User: The target is an MD-2-related lipid-recognition domain-containing protein from Acanthoscelides obtectus: MGPALLTVLSVKQCKKYEEGDFTLKFRYHMYNKTIQLFDANISIPFDIDESLKGSVKCSRLDKKQSVFALEEKDLCHTLPKYVGDFFYDMEKKAKMPVGICPIKRGNYTVENAFIDLEKFKIKMFLEGSFYAKLEFSKGPRTLGCMEYEFKLSPK

The starting minibinder is: SVSNVNPKNLLELKRESYRIFTEMFPPGSKFVVLNLAYERDLNDDGIKDEYIVQIVRKDFKGDGILEVIVRVYRKVDGKWVLIDEVKAEELYQ

How does it sit?

Advisor: Structures and binding changes alike are computed here, not measured in a lab. The binder's first strand pairs with a target strand, its Phe31, Val33 and Asn35 making backbone hydrogen bonds to the target's Glu71, Ala69 and Val67. In the preceding binder loop, Phe25 rests on the target's Phe68 and Leu70, Pro26 rests on Tyr82, and Ser29 hydrogen-bonds to Glu72 and Tyr82.

User: Substitutions are always in the binder, and the start is our running best. Loop Gly28 grazes the target's Lys81, and strand Val32 its Ala69 and Leu70. Does glycine 28 to threonine with valine 32 to serine reduce binding?

Advisor: Yes, predicted binding falls sharply. The variant has no reliable placement. Serine may support the strand less well than valine, though either substitution could be responsible.

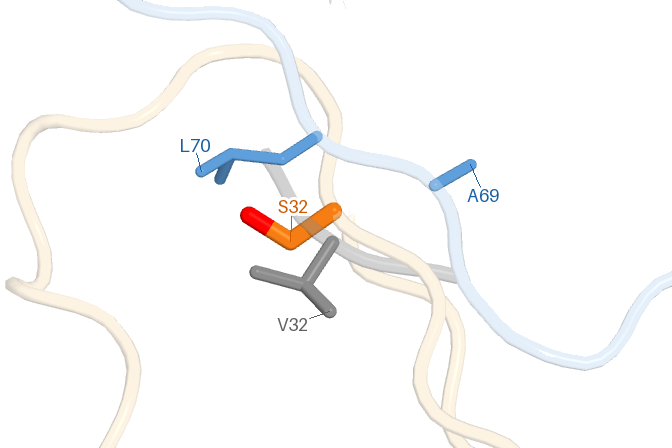
Valine 32 to serine near the target's Ala69 and Leu70, with old side chains gray, new ones orange and target residues blue. Only one of the repeated predictions is pictured each time, with dashes for its possible hydrogen bonds; the discussion ignores those that don't recur across predictions.

User: Phe31 lies against the target's Glu71, Ala37 brushes its Gln65, and loop Lys61 has no lasting contact. With phenylalanine 31 to glutamine, alanine 37 to lysine and lysine 61 to aspartate, would binding remain the same?

Advisor: No, it is predicted to drop greatly, leaving the position uncertain. Losing the aromatic ring beside the paired backbones is one possible cause.

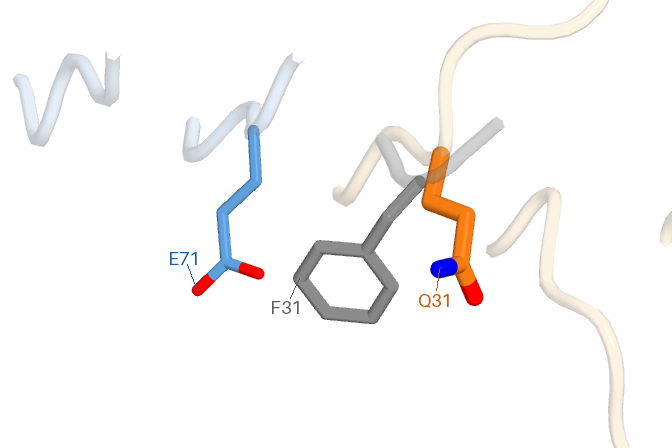
Phenylalanine 31 to glutamine by the target's Glu71, overlaid on the earlier pose.

User: Loop Pro27 has no consistent contact, and Gly28 skims the target's Lys81. Is proline 27 to serine with glycine 28 to arginine likely to gain or lose affinity?

Advisor: Likely to lose it. No dependable arrangement emerges, and the old contacts are too faint to explain why.

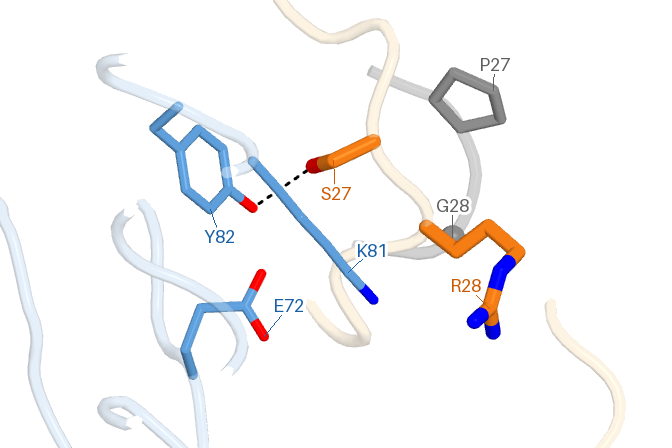
Proline 27 to serine and glycine 28 to arginine near the target's Glu72, Lys81 and Tyr82.

User: Val32 lightly meets the target's Ala69 and Leu70, and Ala37 its Gln65. Does valine 32 to arginine with alanine 37 to glutamine reduce binding?

Advisor: Yes, heavily, in the prediction, and docking becomes uncertain. A long, charged side chain may fit poorly in valine's place, but its effect isn't isolated.

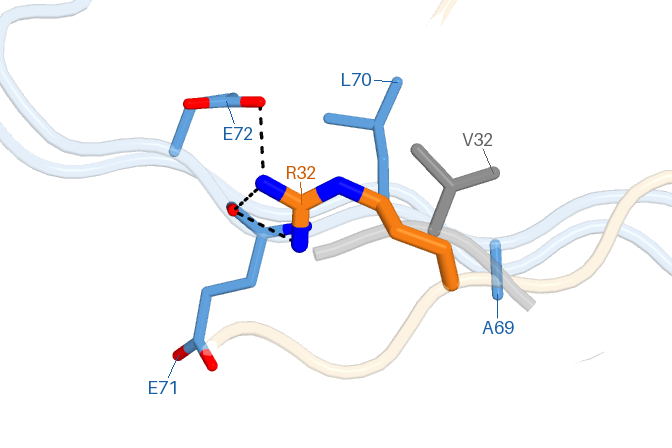
Valine 32 to arginine beside the target's Ala69 through Glu72.

User: Helix Met24 grazes the target's Phe68, Ile122 and Lys123, Phe25 covers Phe68 and Leu70, and Val33 pairs with Ala69. Would binding stay the same with methionine 24 to valine, phenylalanine 25 to methionine and valine 33 to threonine?

Advisor: No, modelled binding decreases, without a trustworthy placement. Flexible methionine may cover that hydrophobic patch less well than a flat ring.

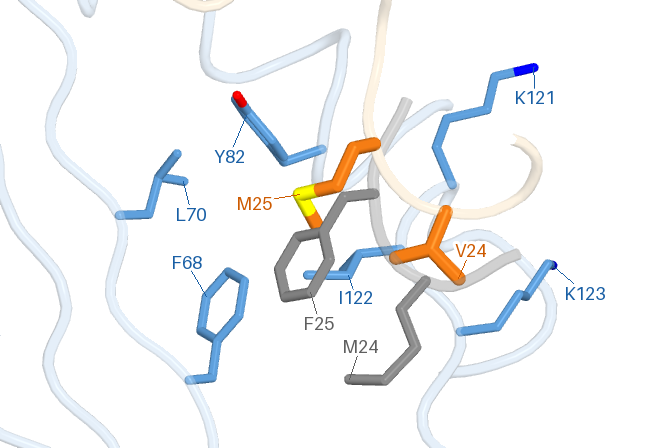
Methionine 24 to valine and phenylalanine 25 to methionine near the target's Phe68, Leu70 and Ile122.

User: Phe31 leans on the target's Glu71, with Val32 just reaching Ala69 and Leu70. Assess phenylalanine 31 to glutamine with valine 32 to isoleucine.

Advisor: It is likely to lose much affinity, and its position is unresolved. Isoleucine is a conservative substitution, so suspicion falls on the recurring Gln31, without proof.

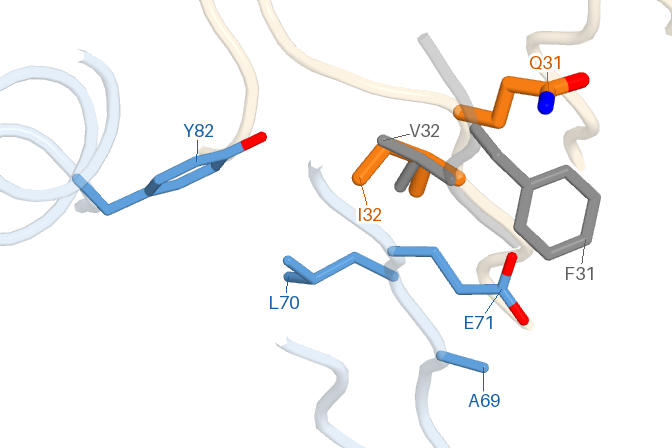
Phenylalanine 31 to glutamine and valine 32 to isoleucine by the target's Ala69, Leu70 and Glu71, overlaid on the earlier pose.

User: Helix Glu23 rests on the target's Phe125, and Val33 bonds to Ala69. Does glutamate 23 to leucine with valine 33 to proline reduce binding?

Advisor: Yes, a large loss is predicted, with no convincing complex. Proline lacks the backbone amide hydrogen, so it probably disrupts strand pairing.

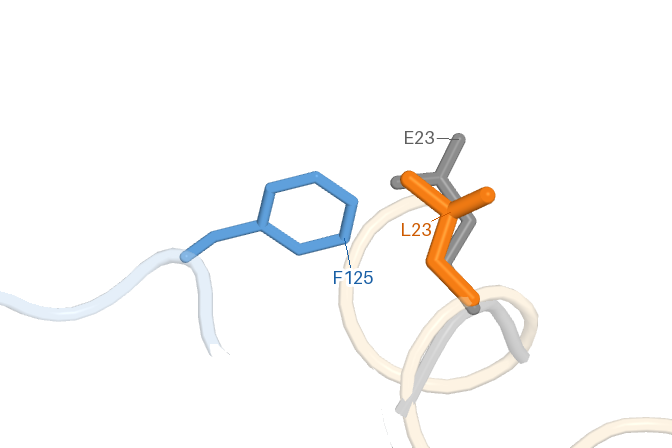
Glutamate 23 to leucine by the target's Phe125, overlaid on the earlier pose.

User: Glu23 and Phe31 lie against the target's Phe125 and Glu71, respectively. Would binding be unchanged by glutamate 23 to asparagine with phenylalanine 31 to histidine?

Advisor: No, it is expected to decrease, and the placement is doubtful. Both side chains shrink, perhaps giving up useful packing.

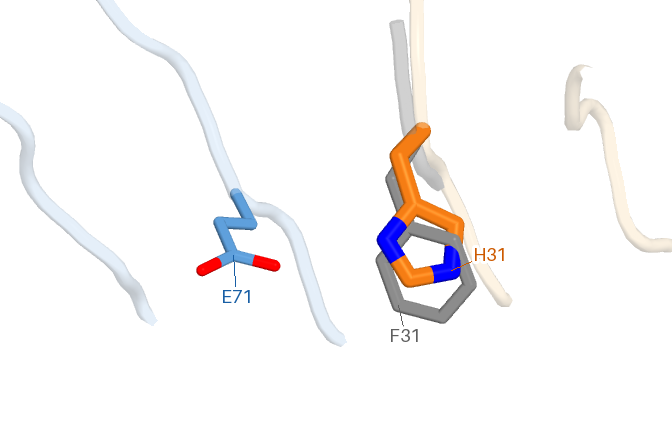
Phenylalanine 31 to histidine beside the target's Glu71.

User: Glu23 meets the target's Phe125, while Val33 and Asn35 pair with Ala69 and Val67. Assess glutamate 23 to aspartate, valine 33 to alanine and asparagine 35 to tyrosine together.

Advisor: Likely to lose affinity, with no clear binding arrangement. Alanine favors strands less than valine does, which may loosen the pairing.

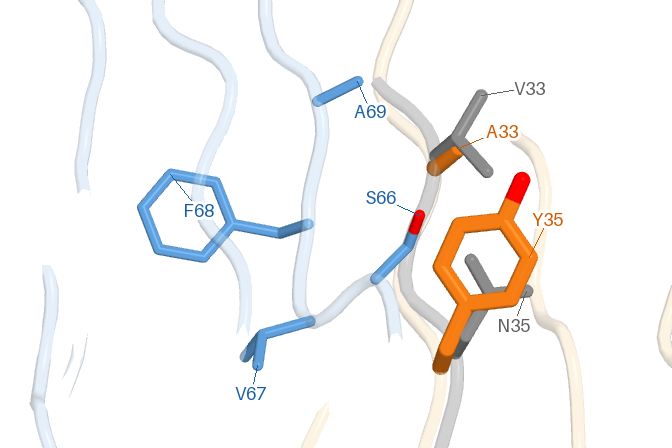
Asparagine 35 to tyrosine and valine 33 to alanine along the target's Ser66 through Ala69.

User: In the loop, Pro27 makes no lasting contact and Lys30 brushes the target's Glu72. Does proline 27 to valine with lysine 30 to serine reduce binding?

Advisor: No, predicted binding rises greatly, making this the running best. Val27 packs against the target's Lys81. Ser30 hydrogen-bonds to the backbone of Glu71, and through its own backbone to Glu72. Valine probably suits lysine's hydrocarbon stem while the small serine secures the strand's entrance, but their contributions can't be separated.

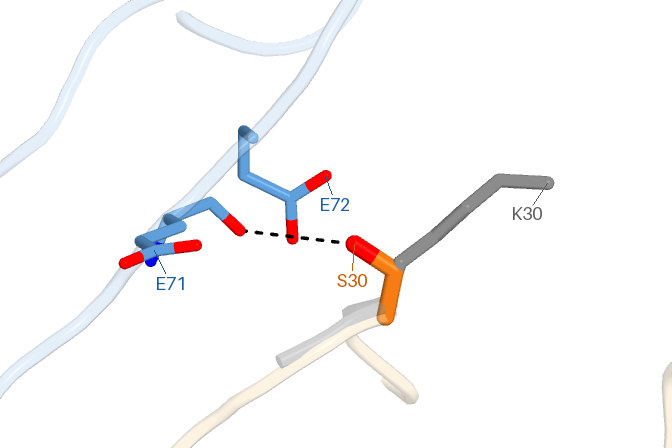
Lysine 30 to serine beside the target's Glu71 and Glu72.

User: Phe25 now sits on the target's Phe68 and Ile122, while strand Leu36 has no regular contact. If phenylalanine 25 to tyrosine and leucine 36 to isoleucine were the only differences, would binding remain the same?

Advisor: No, computed binding falls steeply. Tyr25 only grazes those residues, and Ile36 stays out of contact. The added hydroxyl may be unwelcome on this greasy patch.

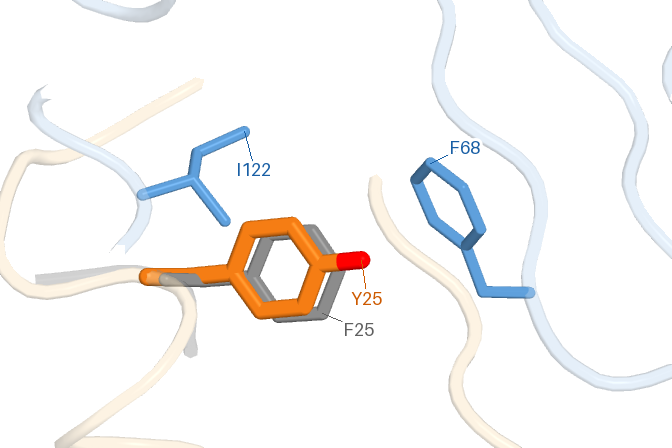
Phenylalanine 25 to tyrosine near the target's Phe68 and Ile122.

User: Terminal Ser1 has no persistent contact, and Ala37 skims the target's Gln65. Assess serine 1 to asparagine with alanine 37 to proline.

Advisor: Likely to gain affinity, so it becomes the running best. Pro37 packs on Gln65, while Asn1 stays free. The binder's Ile20 replaces Glu23 against the target's Phe125. Lying beyond the paired stretch, proline may add contact without costing a backbone bond.

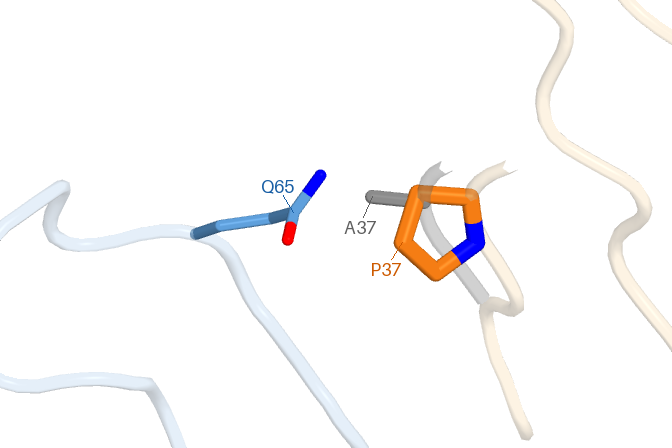
Alanine 37 to proline against the target's Gln65.

User: Light contacts link Ser29 to the target's Glu72 and Tyr82, Val32 to Ala69 and Leu70, and Leu34 to Val67 and Phe68. Do serine 29 to threonine, valine 32 to aspartate and leucine 34 to alanine reduce binding?

Advisor: Yes, the predicted loss is large, and no credible placement remains. Adding charge and removing hydrophobic bulk may undermine the strand.

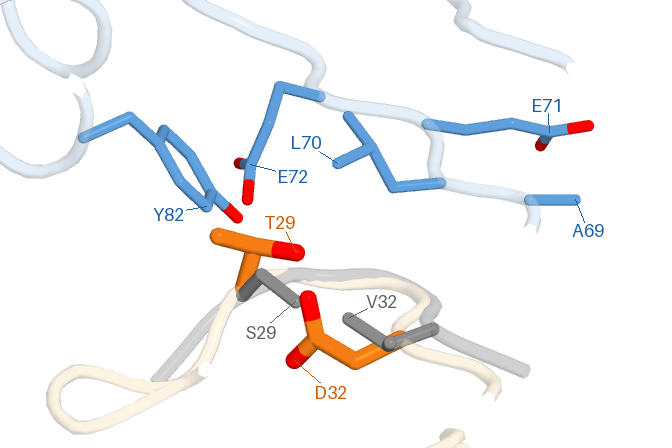
Serine 29 to threonine and valine 32 to aspartate near the target's Leu70, Glu72 and Tyr82, overlaid on the earlier pose.

User: Helix Glu12 has no stable contact, Gly28 grazes the target's Glu72 and Tyr82, and Phe31 pairs with and leans on Glu71. Would binding stay the same with glutamate 12 to lysine, glycine 28 to lysine and phenylalanine 31 to tyrosine?

Advisor: No, it is predicted to increase, giving a new running best. Tyr31 keeps the backbone bond but not the packing, and neither lysine makes steady contact. The binder's Ile20, Glu23 and Met24 settle on the target's Met124, while contacts with Phe125 and between Phe25 and Ile122 fade. Added positive charge might complement the target's glutamates, but the contacts give no clear explanation.

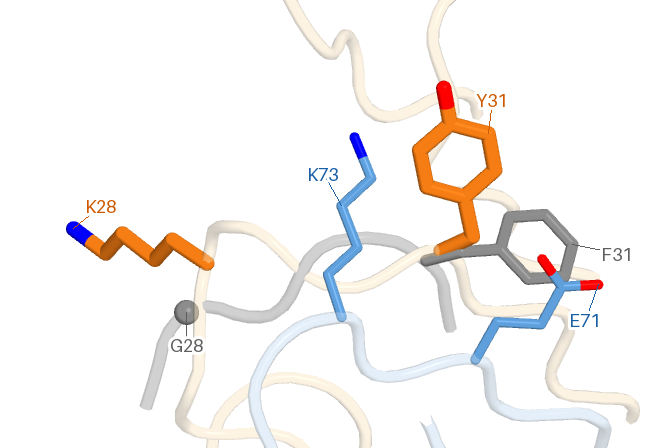
Phenylalanine 31 to tyrosine and glycine 28 to lysine near the target's Glu71 and Lys73.

User: Ser30 rests on the target's Glu72, and Val33 pairs with Ala69. Assess serine 30 to histidine with valine 33 to arginine.

Advisor: Likely to lose affinity, despite new contacts. His30 packs on the target's Glu72 and Lys73, its backbone bonding to Glu72, and Arg33 keeps the pairing while bonding to Ser66. However, the helix leaves Met124 for Lys123 and Phe125, and the binder's Phe25 regains Ile122. The larger side chains may shift the binder unfavorably.

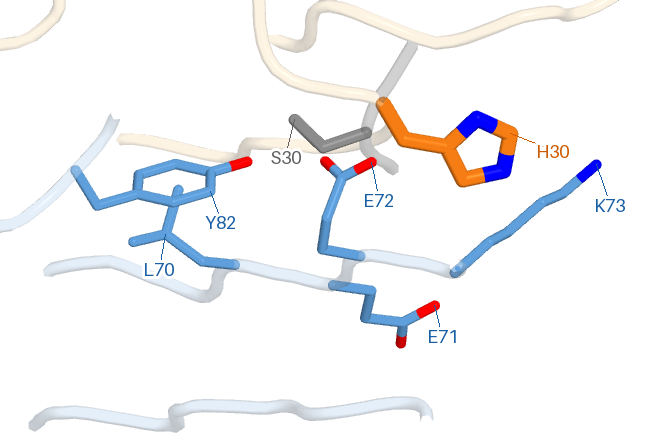
Serine 30 to histidine near the target's Glu71, Glu72 and Lys73.

User: Which design comes out best, and what does this target want?

Advisor: The best, confidently placed and predicted to bind far better than the start, carries Asn1, Lys12, Val27, Lys28, Ser30, Tyr31 and Pro37: NVSNVNPKNLLKLKRESYRIFTEMFPVKSSYVVLNLPYERDLNDDGIKDEYIVQIVRKDFKGDGILEVIVRVYRKVDGKWVLIDEVKAEELYQ

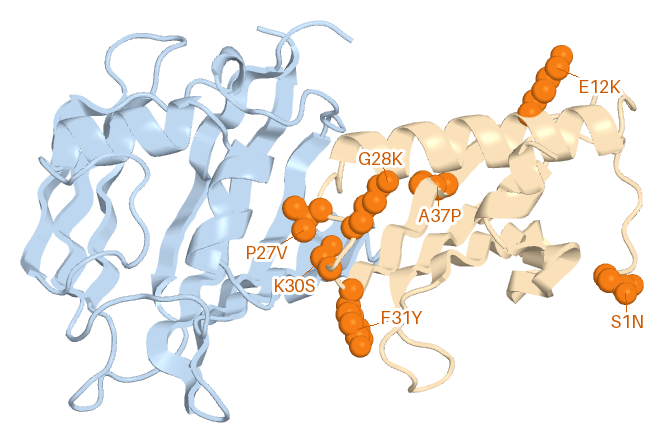
The final complex, target pale blue and binder pale orange, with side chains that differ from the start as orange spheres.

The predictions favor a strand whose positions 31, 33 and 35 pair with the target's Glu71, Ala69 and Val67, with phenylalanine or tyrosine at 31, valines at 32 and 33, and proline only farther along, at 37. They favor a hydrophobic loop, with Phe25 on the target's Phe68 and Leu70, Pro26 on Tyr82 and Ile122, and Val27 on Thr78, Lys81 and Tyr82. A small serine at 30 suits the target's Glu72, and the helix's Ile20, Glu23 and Met24 cover its Met124.

Since substitutions always come in groups, the cautions are inferences: avoid proline within the paired stretch, glutamine or histidine at 31, replacing either strand valine, and a hydroxyl on the ring at 25.